Side-chain changes in a minibinder against the Obg domain

The target was the Obg domain of the GTPase Obg from Mycoplasmopsis pulmonis.

Target sequence: MKFIDEITLNVKAGKGGNGMIAFRREAHVDRGGPSGGDGGNGGNIYFVGDLGKNTLLHLYLQKSIVGNNGVNGGRKNLYGAAGEDKFIKVPVGTVVYEGQKVIADIVEEKPYLIAKGGRGGRGNTKFKTAKNKAPRISENGLPGESKKLTLVLKVL

Starting binder sequence: MKVTYKEFLKDFAKKHKFVYDEKENVYRPIGGYRNLEIHEPKEKYLTEEEKEEMDKEMKEALKDVYKELFGEDIQ

All structures and changes in binding described here were computed, not measured.

The mutant carrying E37I, E53Y, D64E and E68Q was predicted to bind less well than the starting design. In the binder's second helix, E53 had formed a salt bridge with target K131, and E68 had paired with target R119 and R122. Neither tyrosine nor glutamine could supply the charge for those pairings. Binder E37 had only grazed target I21 and R136, and D64 had no lasting contact. The lost charges were a plausible cause, but the mutant could not be placed reliably on the target.

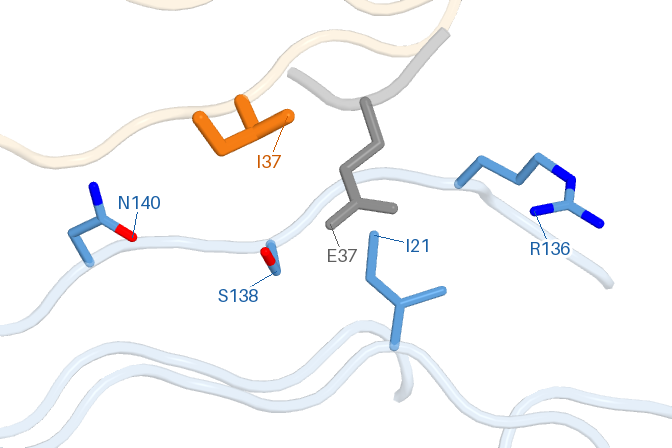
E37I, overlaid on the earlier pose near target I21, R136, S138 and N140, with the old side chain in gray, the new one in orange and target residues in blue. In every panel, a dashed line is a polar contact in that particular model; the discussion ignores those that don't recur across predictions.

Introducing E57Y alone lowered predicted binding. The glutamate, also in the second helix, had rested against target K131, whereas the tyrosine mutant had no dependable bound position. A bulky, neutral ring may have suited the neighborhood of that lysine less well than a flexible acid did.

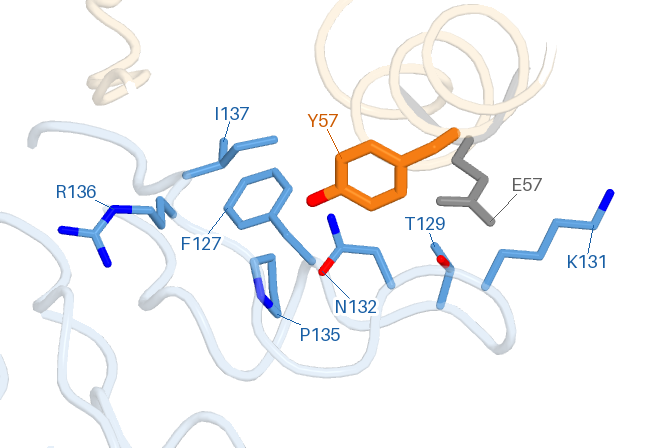
E57Y among target residues including T129, K131, N132 and R136.

With R34E, E40S and D64K, engagement with the target likely faded. Binder R34 had sat in a loop close to target R119 and R122, so reversing its charge might have been expected to relieve repulsion. However, the mutant also lost E40, which had brushed target R136, and gained a lysine at position 64, previously out of contact. No convincing complex emerged to separate these effects.

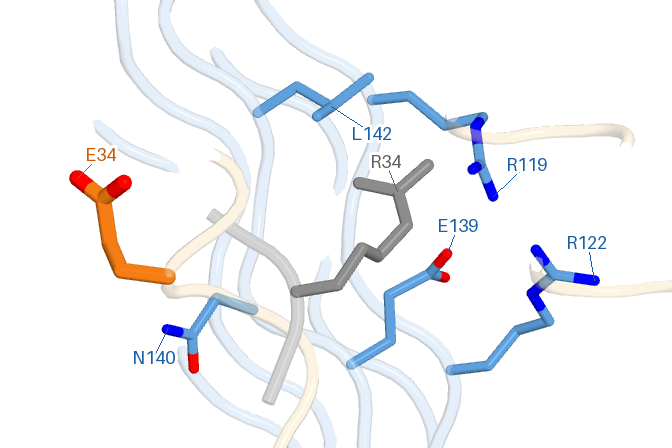
R34E, overlaid on the earlier pose near target R119, R122 and E139.

A binder bearing E37Y, I38Q, E53Q and L62V underperformed the starting design in predicted binding. E37 and I38, in the binder's third strand, had made only glancing contacts. The helix mutations removed the charge that paired with target K131 and shortened the leucine lying against target I137. Either loss could have mattered, although the new binding geometry was uncertain. The starting sequence remained the working design.

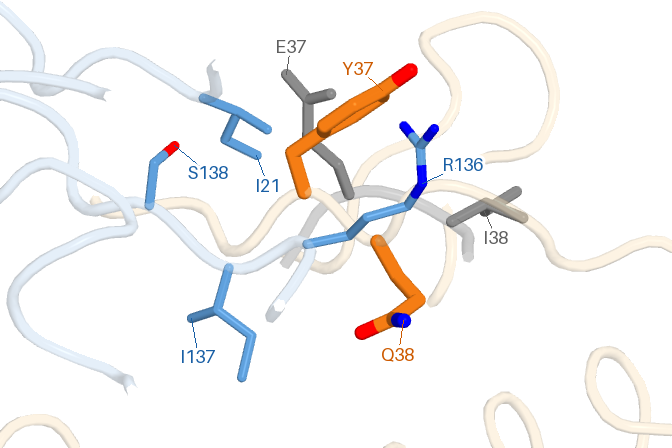
E37Y and I38Q, overlaid on the earlier pose near target I21, R136, I137 and S138.

Introducing L69F raised predicted binding, and the mutation was carried forward. Neither leucine nor phenylalanine at this second-helix position touched the target consistently, so direct contact did not explain the gain. In the new working design, however, binder E37 and H39 made backbone hydrogen bonds with target S138 and R136, respectively. The larger side chain may have helped indirectly, by altering how the binder's own parts fitted together.

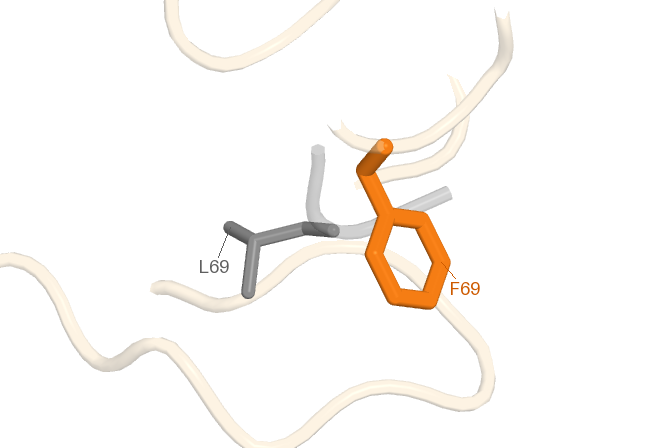
L69F in the binder, with no target residue close enough to be drawn.

The L36P, E37F and A61S mutant's predicted engagement fell sharply. Binder L36 had lain against target F127 and E139, while E37 had paired with the backbone of target S138 and touched N140. A61 had made only light contact. Proline lacks an amide hydrogen and fits poorly in most strands, which made L36P a reasonable suspect, but it was not tested alone and the mutant had no reliable placement.

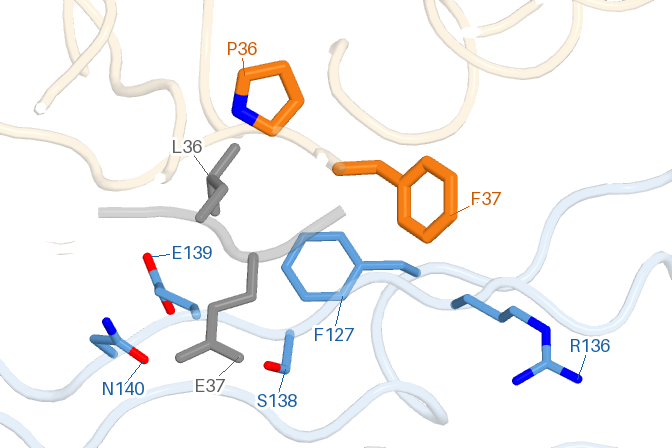
E37F and L36P, overlaid on the earlier pose near target F127, S138, E139 and N140.

The mutant with E37S, P41D and E53R fell far short of the working design in predicted binding. Arginine at position 53 put a positive charge where glutamate had paired with target K131. Serine shortened the side chain that had met target N140, and aspartate replaced a loop proline that had no steady contact but may have stiffened the chain. Without a trustworthy model of this complex, all remained possible causes.

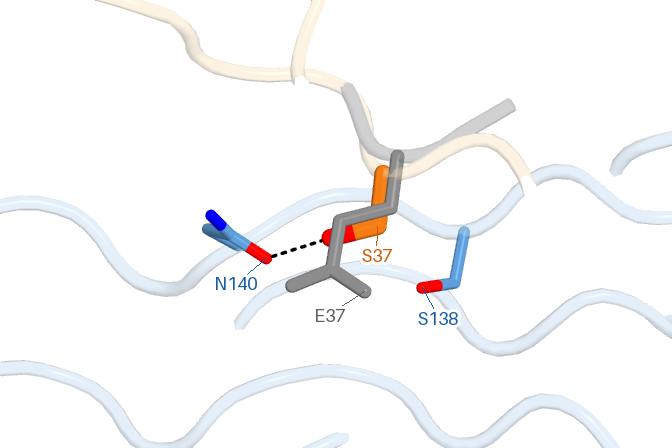
E37S beside target S138 and N140.

Introducing Y27L, E37T, H39Q and A61S raised predicted binding, and all four entered the working design. Binder T37 kept the backbone pairing with target S138 and added a hydrogen bond to N140. Binder Q39 kept the contact with target I21 and the backbone pairing with R136, and formed a further hydrogen bond to that arginine. Binder S61 hydrogen-bonded to target N132 and the backbone of F127, where alanine had scarcely reached the surface. L27, like the tyrosine before it, stayed outside the interface. Target K131 lost its salt bridge with binder E53 and met E60 instead. Neutral polar side chains appeared to suit these sites, though no single mutation could be given the credit.

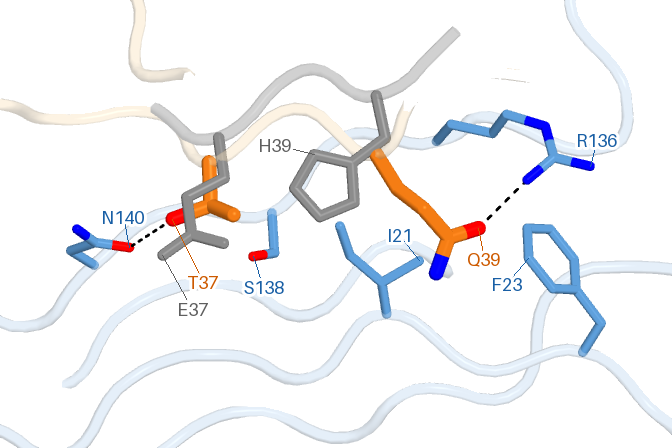
E37T and H39Q beside target I21, F23, R136, S138 and N140.

With T37I alone, predicted engagement weakened greatly. Isoleucine preserved the backbone pairing with target S138 and lay against N18 and N140, but the hydrogen bond to N140 disappeared. Threonine and isoleucine are both branched at the beta carbon and comfortable in strands, so the comparison pointed to the hydroxyl group. A larger, nonpolar side chain between these asparagines was apparently a poor substitute.

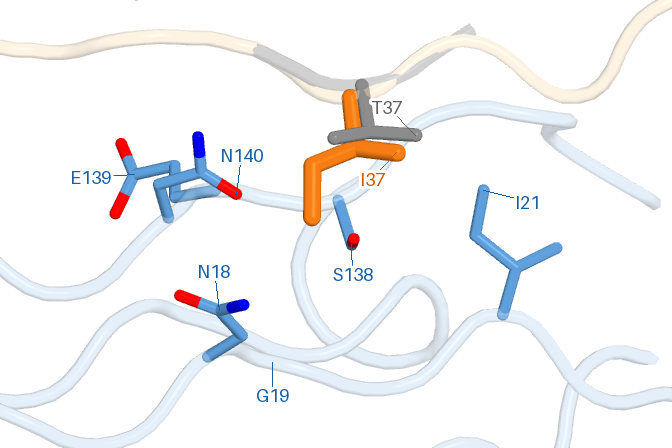
T37I beside target N18, S138 and N140.

The binder carrying Y5F outperformed the working design in predicted binding and replaced it. Position 5, in the first helix, had no lasting target contact with either ring. Elsewhere, binder I38 came against target R136, E57 formed a salt bridge with it, and Q39 exchanged one kind of hydrogen bond to it for another involving the backbone. Removing the hydroxyl may have adjusted the fold, but any such effect was indirect.

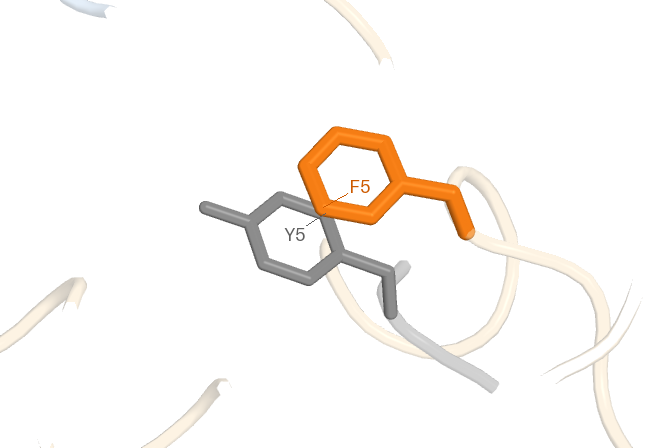
Y5F in the binder, with no target residue near enough to appear.

Introducing K14E left predicted binding about the same, and the mutation was not kept. This first-helix position stayed clear of the target with either charge. Binder L36 gained contacts with target F127 and I137, and M58 with I137. Meanwhile, binder I38 and Q39 lost contacts with target R136, and E57 lost a salt bridge with target R31. These changes may have offset one another.

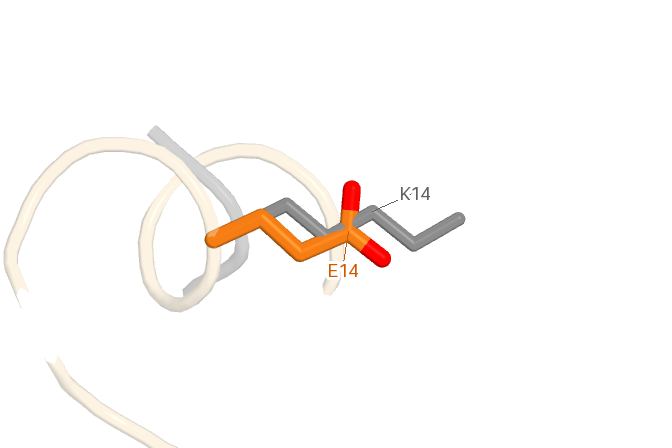
K14E in the binder, with no target residue within drawing distance.

The Q39H mutant's engagement likely remained steady. Histidine retained the backbone hydrogen bonds with target R136 and the contact with I21, and it also lay against F23 and R136. Binder M54 and M58 gained contact with R136 as well. The added contact brought no clear predicted benefit, suggesting that what the two residues shared mattered more than how they differed. Glutamine stayed in the working design.

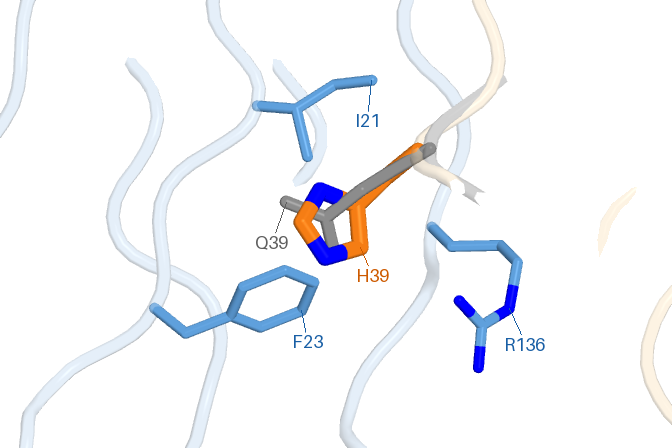
Q39H beside target I21, F23 and R136.

The mutant combining G31K, E43I and D55T surpassed the working design in predicted binding and took its place. None of these positions held a steady target contact before or after. Elsewhere, binder Y33 met target P143, L36 met target I137, and Q39 returned to its earlier hydrogen bonding with target R136, while I38 and E57 lost their contacts with that arginine. A less negative binder was not an obvious match for such a basic site, and the contacts did not establish why it fared better.

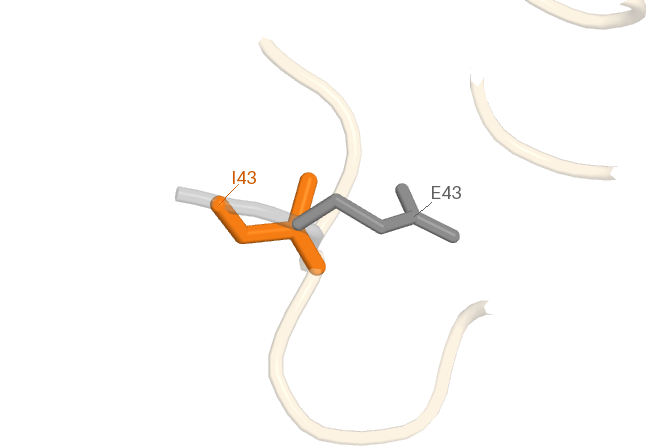
E43I in the binder, with no target residue close enough to be shown.

Introducing K23E, V26I, T37I and D64E lowered predicted binding. Isoleucine at position 37 again traded the hydrogen bond with target N140 for simple contact with N18 and N140. Binder position 23 remained out of contact, while positions 26 and 64 still only skimmed target N140 and T129, respectively. Binder L36 also lost contact with target E139, and M54 with target R136. Given its earlier effect alone, T37I was the likeliest cause.

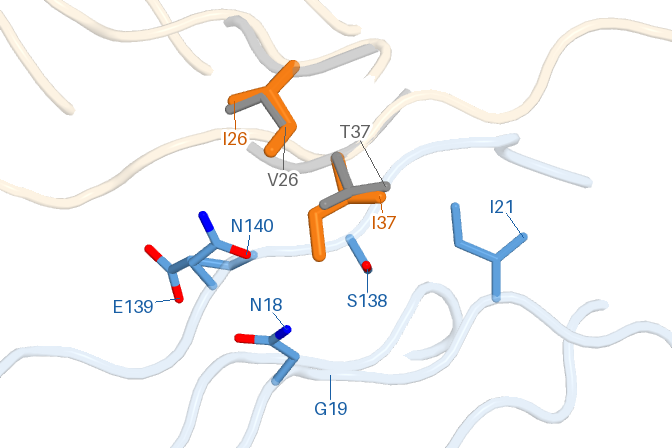
T37I and V26I near target N18, S138 and N140.

With Y33N, P41W, M58E and E68Q, modelled engagement dropped steeply. The binder shifted on the target, and positions 33 and 41 lost their respective contacts with target P143 and R136. Binder E58 found a salt bridge with target R31 in place of methionine's contact with R136, while Q68 merely brushed R122 and F127 where glutamate had paired with R122. Contacts made by binder L36, Q39 and M54 were lost too. The new ion pair evidently could not compensate for such widespread disruption.

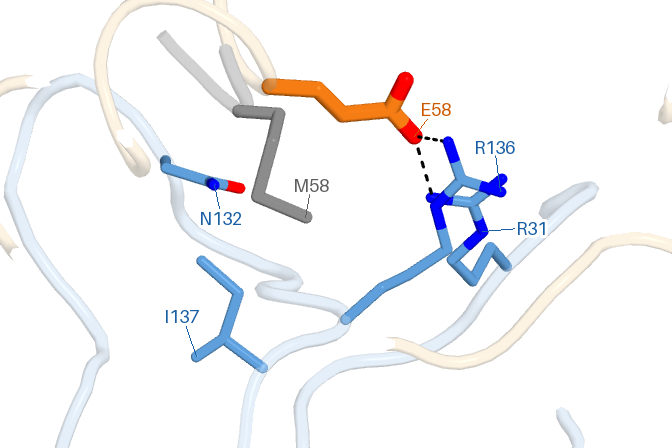
M58E near target R31, N132, R136 and I137.

The binder carrying only E68T fell far below the working design in predicted binding. Glutamate had formed a salt bridge with target R122, whereas the shorter, neutral threonine made no lasting contact, and binder M54 also parted from target R136. The result suggested that this position needed charge and reach, consistent with the poorer predictions for both mutants containing E68Q.

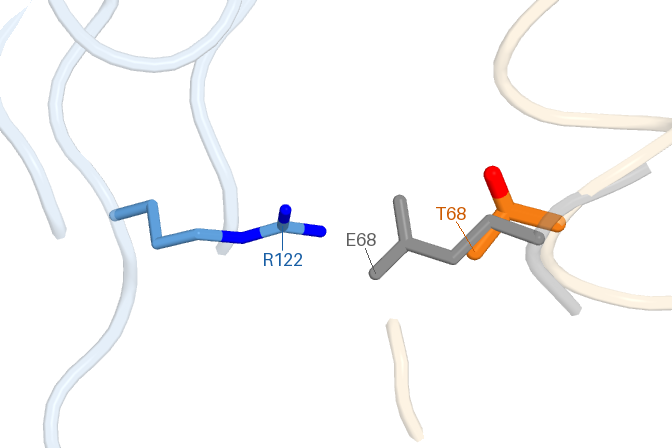
E68T near target R122.

The best design overall therefore carried Y5F, Y27L, G31K, E37T, H39Q, E43I, D55T, A61S and L69F. It was predicted to bind far better than the starting design, and its interface was modelled with confidence.

Final binder sequence: MKVTFKEFLKDFAKKHKFVYDEKENVLRPIKGYRNLTIQEPKIKYLTEEEKEEMTKEMKESLKDVYKEFFGEDIQ

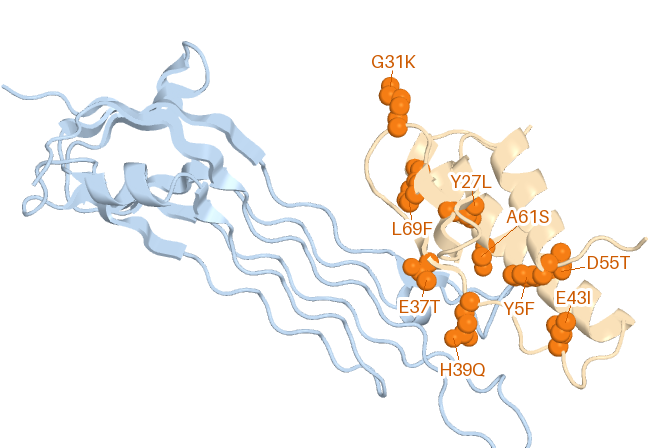
The whole final complex, with the target in pale blue, the binder in pale orange and side chains that differ from the start as orange spheres.

The predictions favored a binder that laid an extended segment along target R136 to N140, with binder N35, T37 and Q39 pairing through their backbones with target N140, S138 and R136. Threonine suited position 37, where it hydrogen-bonded to target N140, while position 39 accepted glutamine or histidine. In the second helix, the clearest preference was for glutamate at position 68, opposite target R122. Binder E60 paired with target K131, and E57 and S61 hydrogen-bonded to target N132. Largely nonpolar side chains completed the interface, although none was tested alone: binder Y33 against target P143, L36 and I38 against I137, V65 against F127, and P41, M54 and M58 against R136. Away from the interface, phenylalanine was favored at binder positions 5 and 69.

The clearest substitutions to avoid were isoleucine at position 37, threonine at 68 and, in the starting design, tyrosine at 57. On the weaker evidence of combined mutations, the predictions also disfavored proline in the pairing strand, glutamine at 68 and replacement of the side chains resting against target P143 and R136.